Design review of a minibinder against a DUF1273 domain-containing protein

The starting design is a 71-residue minibinder that lays its strands against a DUF1273 domain-containing protein from Eubacteriales.

Starting design: MVEGLKFRVFVDGEEKEILSVEVYGRRLLIEYILDESGKPILSVVNPKKKAKKKRIKVRVGRVRVVVEVER

Target: METKTCCVTGHRDISKEHLDYVEQELRREVRAAIEDGFTRFISGFSEGTDLMFAAIVSEEKARHPGLFLEGAIPYPGRLKTKDQRFHELLDCCDGVNVVCRTYSKSCFLQRNRYMVAESQRVIAVYDGRERGGTLFTMRDAHAAGREVRVIRI

Predicted structure:
């Protein structure tokens, strides 16, 4: 009865040599989530992983009309970006939530915690680096008892 | 408040109090109170090309936003 929610975390700086692999694996994981009954998908709308995930879910909506793509934005200023791909994909969202009313250093952390809190599954695109938001979000998801599926690159 | 527009927000069919509406390009930031705790939620909606209609319905998660043109 409850909505099953899947979110994504991953690096912003995915190298060109990994792009096709990451896209293929993200699509595989999104389709697996759909098959497992997930209907709500949350992207943080950062560059790289987040936008690839949003694009894949947007495409899958054509085949699965019950899917819901959500954007989780850390603060309003992100909406002023000149990145046309950001805006095109944001316009594909069925919902957009802005986590912090004003900018602070913790807005990105708070956005990531919102996504984990809302989700039962987290798909992570991770290269093994020992610092950064992706690792922190993976650890937060694990501590919260969420299923984490890792695409290692 | 955006001039000439009236906003109503519904969560699971129940109307909620709107605290503010701000314009960001072609999008609206709508702040509303979800429940009696008073903790506000800030959502983004894009009314898109429904300018001719007196009533535009936009879904944001479990939230439905209705935008009506005043007079």
């Amino acid at each position: 009865m409850e909505t099953k929610t899947c979110c994504v975390t991953g690096h912003r700086d995915i190298s060109k040599e990994h792009l096709d692999y990451v896209e293929q694996e993200l699509r595989r994981e999104v389709r697996a989530a759909i098959e497992d009954g997930f209907t709500r998908f949350i992207s943080g709308f950062s560059e790289g992983t987040d936008l690839m995930f949003a694009a894949i879910v947007s495409e899958e909506k054509a085949r699965h009309p019950g899917l819901f793509l959500e954007g989780a934005i850390p603060y309003p200023g992100r909406l002023k970006t000149k990145d046309q791909r950001f805006h095109e994909l944001l316009d594909c969202c069925d919902g957009v939530n802005v986590v912090c009313r004003t900018y602070s250093k913790s807005c990105f952390l708070q956005r990531n915690r919102y996504m984990v809190a809302e989700s039962q599954r987290v798909i992570a695109v991770y290269d093994g680096r020992e610092r950064g938001g992706t690792l922190f979000t993976m650890r937060d998801a694990h501590a919260a008892g969420r299923e984490v599926r890792v695409i290692r690159i | 408040m955006v001039e000439g527009l009236k906003f109503r927000v519904f969560v699971d069919g129940e109307e909620k109090e709107i605290l503010s509406v701000e314009v960001y390009g072609r999008r609206l930031l709508i702040e509303y109170i979800l429940d009696e705790s008073g903790k506000p939620i800030l959502s983004v909606v894009n009314p898109k090309k429904k300018a001719k209609k007196k009533r535009i319905k936009v879904r944001v998660g479990r939230v439905r936003v209705v935008v009506e043109v005043e007079r």

Binder strand 4 pairs with a target strand through backbone hydrogen bonds to target V96 and V98. Binder Y24 and L29 rest on helical target residues P76 and L79, while polar side chains reach target H87, D91 and R101. All structures and binding outcomes here are computed, and none has been measured. Below, residues belong to the binder unless marked as the target's.

1. V to A at position 60 trims a strand 5 residue resting on target G95. Predicted binding is about the same, so the starting design remains the running best. A60 only grazes target D94 and G95, but a new backbone hydrogen bond from G61 to target D94 may compensate.

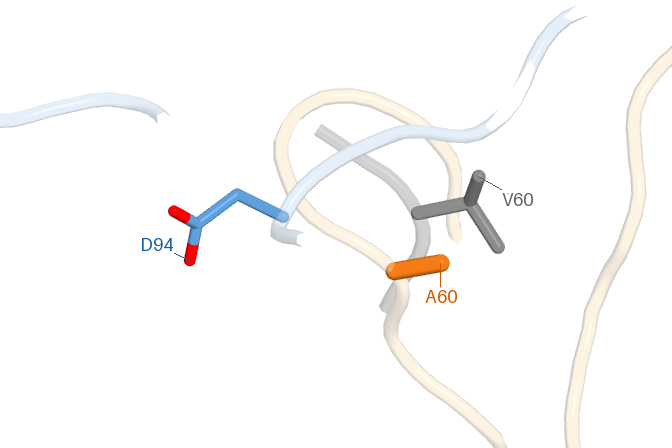
V to A at position 60 beside target D94, overlaid on the new pose, with the old side chain gray, the new orange and the target blue. In every panel, a dashed line is a polar contact in that particular model; a bond that most other predictions lack is treated as absent in the text.

2. V to F at position 44 enlarges a strand 4 residue that pairs with and lies against target V96. The variant is predicted to bind worse and is dropped. No reliable pose emerges; the ring may be too bulky for the paired strands.

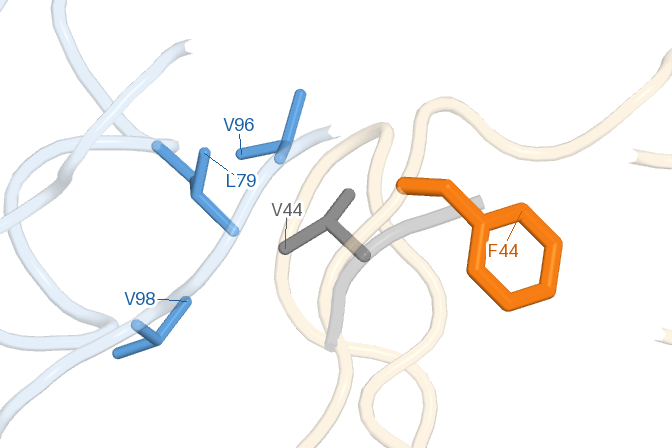
V to F at position 44, overlaid on the earlier pose, with target L79, V96 and V98.

3. P to K at position 47, in helix 1 without lasting target contact, accompanies R to K at position 59, which lies against target F68 from strand 5. Predicted to bind better, this becomes the running best. K47 makes no lasting contact and K59 merely brushes target N97, leaving the gain unexplained.

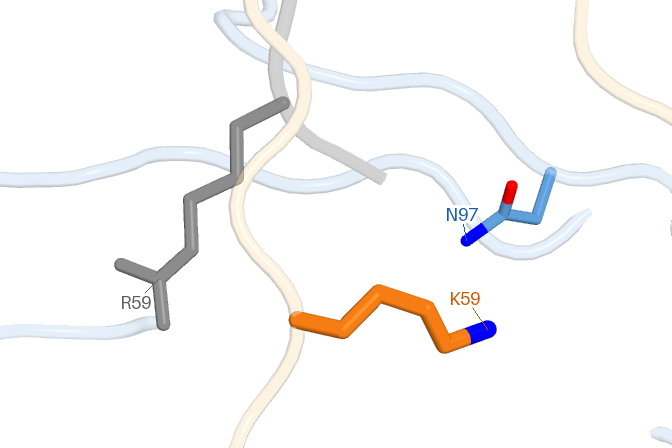
R to K at position 59, overlaid on the new pose, with target N97.

4. R to W at position 27 replaces a strand 3 arginine that hydrogen-bonds to target H87, touches target L90 and forms a salt bridge with target D91. The variant is predicted to bind better and is kept. The pose shifts, and W27 lies against target L79, H87, L90 and D91, still hydrogen-bonding to the histidine. K49 replaces R26 in bridging to target D91. The broad indole probably suits this partly nonpolar patch.

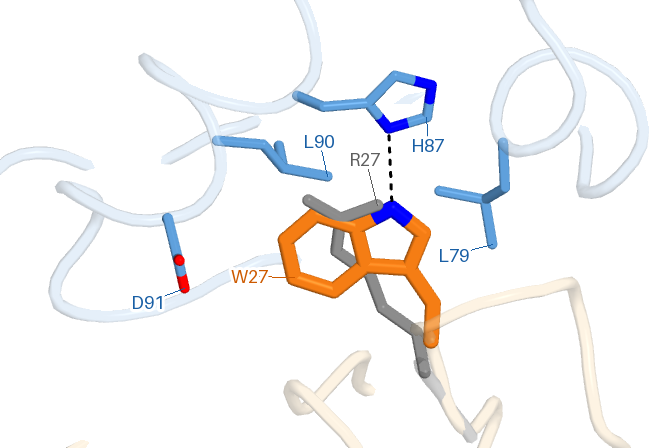
R to W at position 27, with target L79, H87, L90 and D91.

5. L to Y at position 29 alters a strand 3 contact with target P76 and V98. Predicted binding is far worse, and leucine stays. The binder cannot be placed with confidence, perhaps because tyrosine overfills the space between target helix and strand.

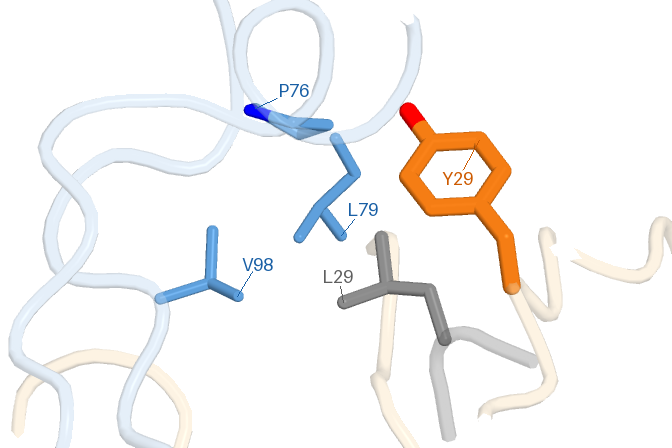
L to Y at position 29, with target P76, L79 and V98.

6. R to K at position 8 changes a strand 1 residue without lasting target contact. The prediction hardly moves, and arginine stays. Lysine keeps the charge and likewise sits off the interface, which probably explains the tie.

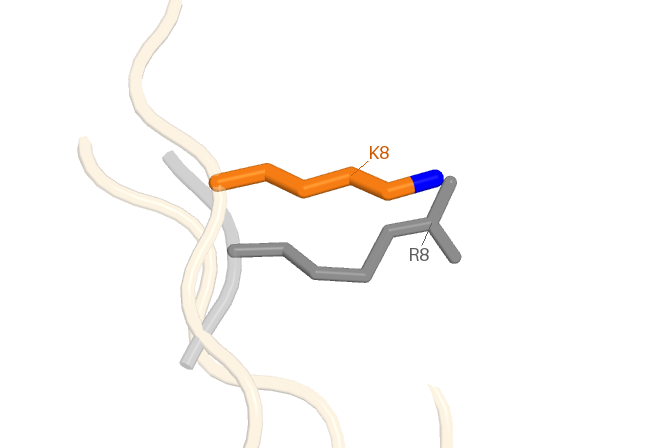
R to K at position 8, with no target residue nearby.

7. K to S at position 50 shortens a helix 1 residue that has no regular target partner. This variant is predicted to bind better and carries forward. S50 has no partner either; R26 gains a hydrogen bond to target Q84, while V44 loses its backbone bond to target V96. The benefit appears indirect.

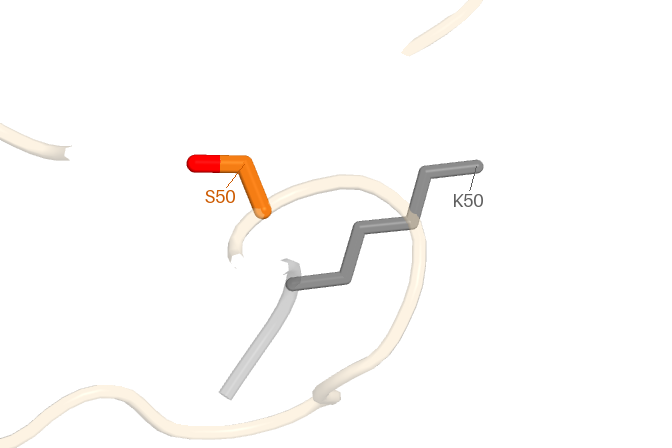
K to S at position 50, with no target residue nearby.

8. L to Y at position 29, against target P76 and V98, is combined with V to K at position 63, off the interface in strand 6. The pair is predicted to bind far worse and is discarded. No dependable pose results, and the tyrosine could account for that alone, as in variant 5.

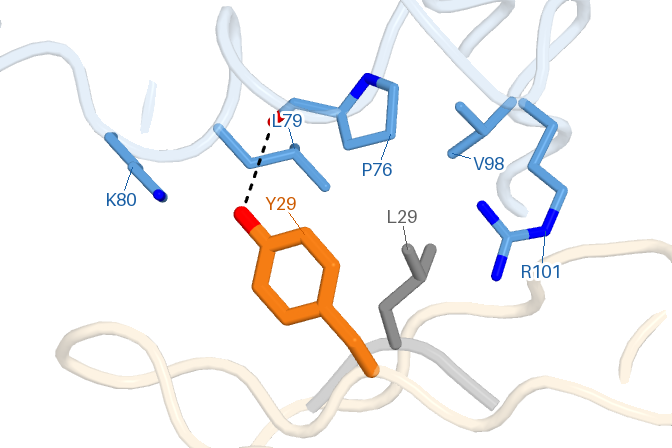
L to Y at position 29, with target P76, L79, K80, V98 and R101.

9. P to I at position 40, in strand 4, joins V to I at position 67, in strand 6; neither old residue holds a target contact. Binding is predicted to be better, and both edits stay. I40 now meets target R101, E22 loses its salt bridge to that arginine, and I67 stays clear. The added packing may help, but neither edit is tested alone.

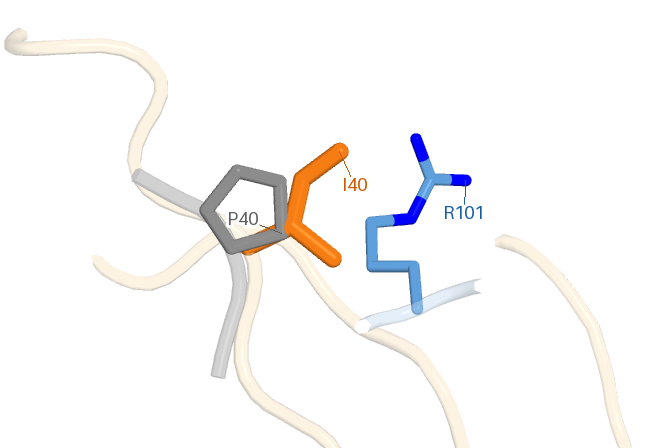
P to I at position 40, with target R101.

10. N to L at position 46 replaces a strand 4 amide hydrogen-bonded to target D91. With far worse predicted binding, the edit is rejected. The pose is uncertain; leucine cannot hydrogen-bond through its side chain and probably suits the carboxylate poorly.

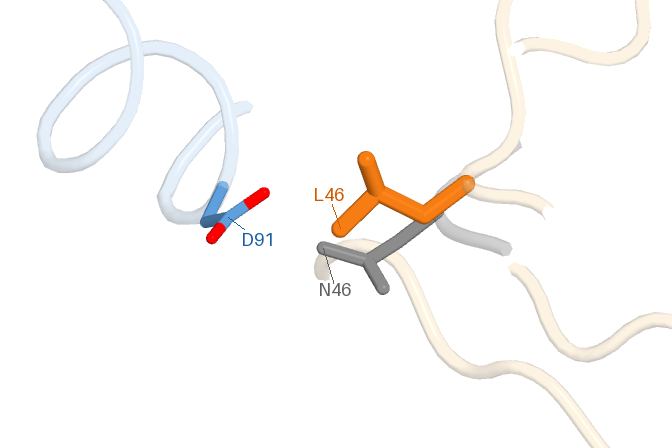
N to L at position 46, with target D91.

11. L to V at position 42 shortens a strand 4 residue lying on target V98 and R101. The variant is predicted to bind far worse, so leucine stays. V42 touches target V98 but loses the arginine, suggesting that leucine's shape matters.

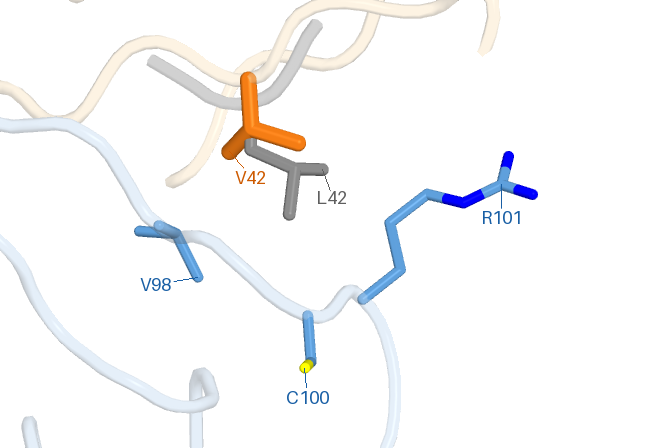
L to V at position 42, with target V98, C100 and R101.

12. E to R at position 31, in strand 3, and K to I at position 49, in helix 1, replace salt-bridge partners of target R101 and D91 respectively. Predicted binding is far worse, and neither is kept. No trustworthy pose is found. Repulsion between arginines or loss of the lysine's bridge could contribute.

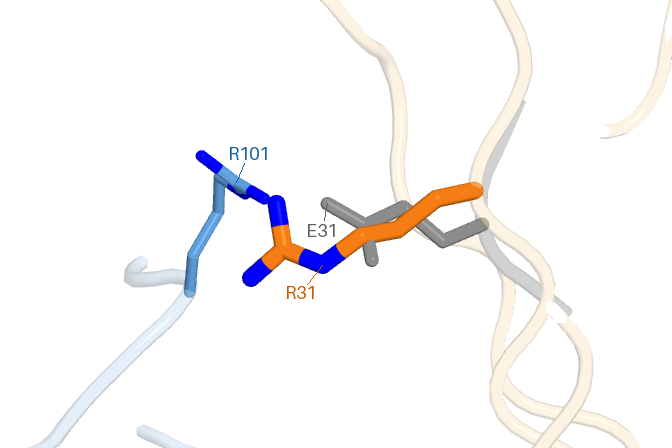
E to R at position 31, overlaid on the earlier pose, with target R101.

13. K to M at position 59 changes a strand 5 residue that by now touches target F68 and forms a backbone hydrogen bond with target V96. Predicted to bind better, it becomes the running best. M59 keeps both contacts and adds a backbone bond to target D94. An uncharged, flexible chain may settle more easily against the aromatic ring.

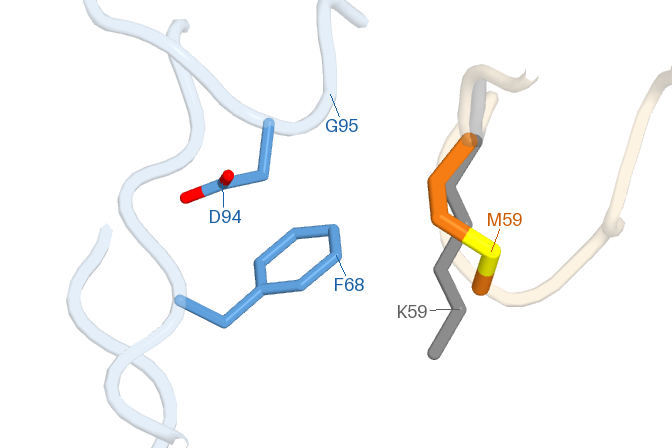
K to M at position 59, with target F68, D94 and G95.

14. L to I at position 42 moves the branch point of the side chain on target V98 and R101. The variant is predicted to bind far worse and is dropped. I42 keeps both contacts and adds a backbone bond to target V98, but I40 leaves target R101 and M59 loses its backbone bonds. Branching near the backbone, shared with valine, may disturb how the strands sit.

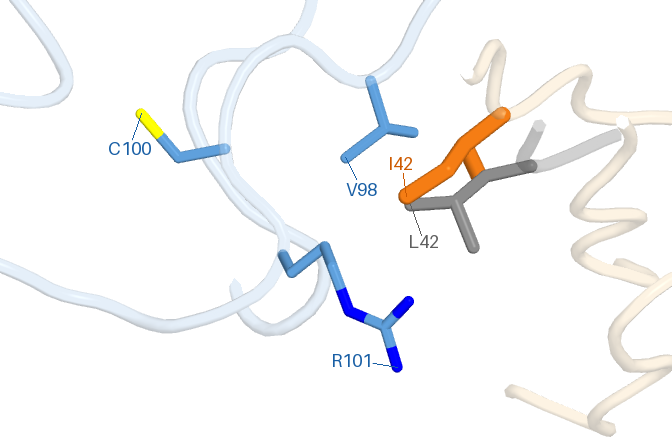
L to I at position 42, with target V98, C100 and R101.

15. E to Q at position 31 neutralizes the salt-bridge partner of target R101. Predicted binding is essentially unchanged, and glutamate stays. Q31 only skims the arginine, so this bridge seems dispensable.

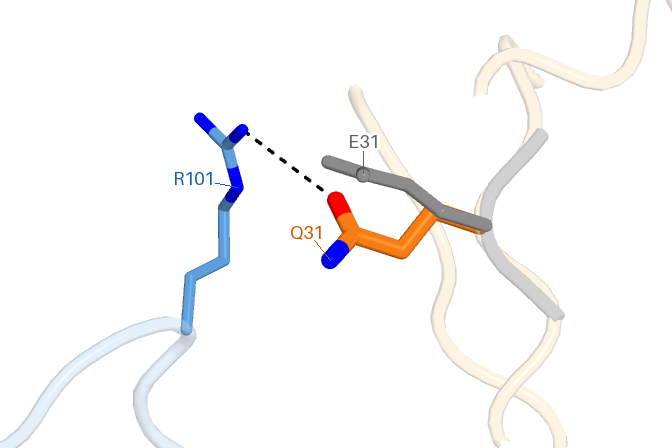
E to Q at position 31, with target R101.

16. L to K at position 29, on target P76, comes with L to V at position 42, on target V98 and R101. Together they are predicted to bind far worse and are discarded. Those contacts persist, and V42 adds a backbone bond to target V98, but M59 loses its bond to target D94 and V60 leaves target N97. Valine alone could explain the decline, so lysine's effect is unclear.

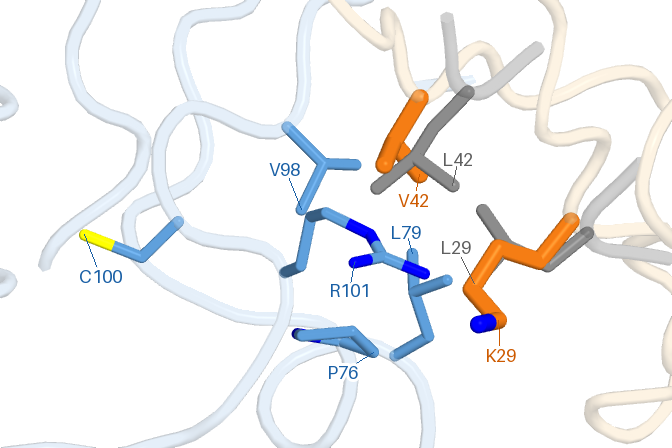
L to V at position 42 and L to K at position 29, with target P76, V98 and R101.

17. G to K at position 61 and R to H at position 62 alter a loop. G61 brushes target R40, E70, N97 and Y114; R62 bridges to target E118 near the like-charged target R40. The variant is predicted to bind worse and is not kept. Both new residues make only glancing contacts, and R26, I40 and M59 each lose an interaction. Losing glycine's flexibility may contribute, though that edit is not isolated.

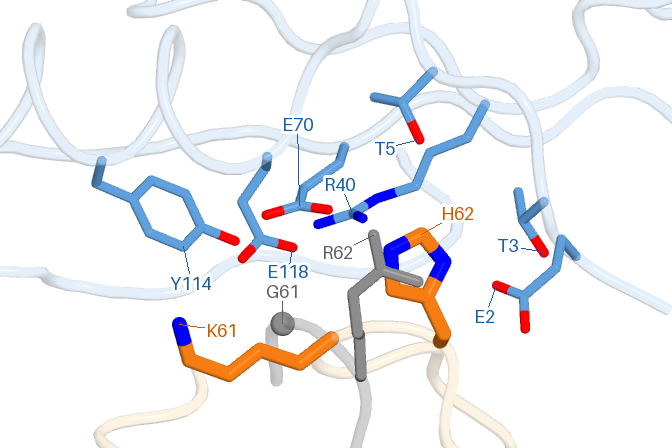
R to H at position 62 and G to K at position 61, with target T3, R40, Y114 and E118.

18. I to V at position 40 trims the strand 4 residue touching target R101. Binding is predicted to be similar, and isoleucine stays. V40 has no lasting contact, suggesting that this packing contributes little.

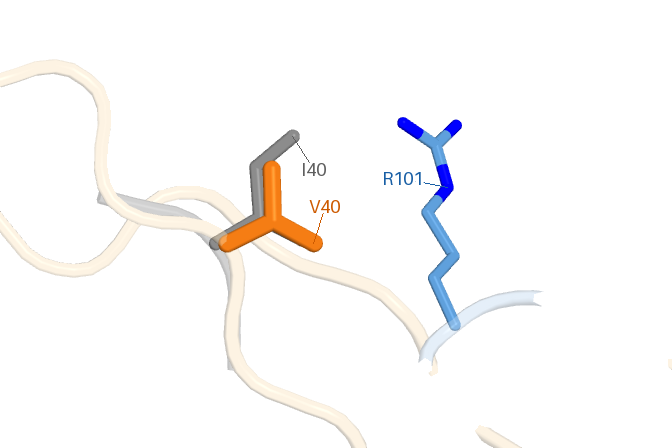
I to V at position 40, with target R101.

19. R to F at position 62 removes the loop charge that pairs with target E118 beside target R40. The prediction is about level, leaving the running best in place. F62 rests on target T3 and R40, and contacts rearrange elsewhere. New packing and relief of repulsion may offset the lost bridge.

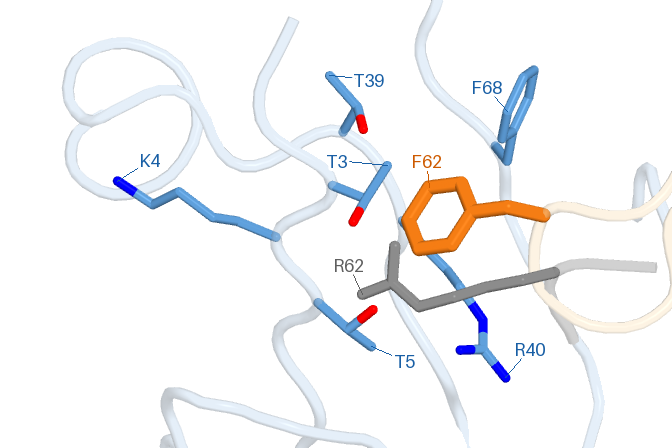
R to F at position 62, overlaid on the new pose, with target T3, R40 and F68.

The overall best is variant 13, which has a confidently modelled interface and is predicted to bind far better than the start. It carries the new residues W27, I40, K47, S50, M59 and I67.

Final design: MVEGLKFRVFVDGEEKEILSVEVYGRWLLIEYILDESGKIILSVVNKKKSAKKKRIKVMVGRVRVVIEVER

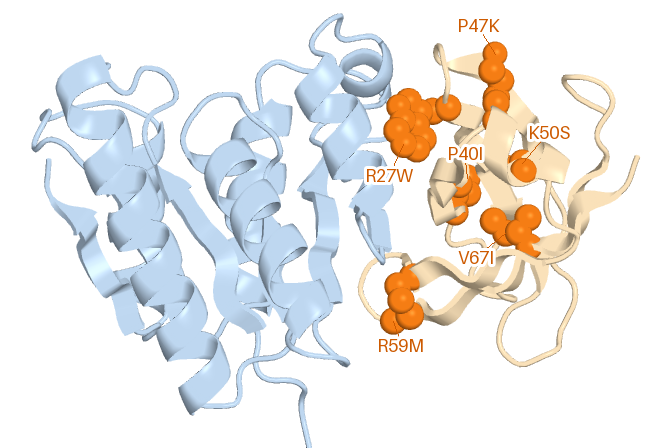
The final complex, with the target pale blue, the binder pale orange and side chains that differ from the start as orange spheres.

The predictions favor a binder that pairs with the target strand around V96 and covers the neighboring helical surface with closely fitting side chains. They favor tryptophan at position 27 against target L79, H87 and L90, methionine at 59 against target F68, and a hydrogen-bonding residue such as asparagine at 46 for target D91. R26 and K49 also engage that aspartate, and Y24 covers target P76, L79 and K80, though none of these binder residues is tested alone.

At the center, the predictions prefer leucine at 29 and 42 and valine at 44. The edits to avoid are aromatic rings at 29 or 44, valine or isoleucine at 42, leucine at 46, and the paired changes tried at 31 and 49 and at 61 and 62. Positions 31, 40, 60 and 62 each tolerate the single edit tried there and appear to leave more room for choice.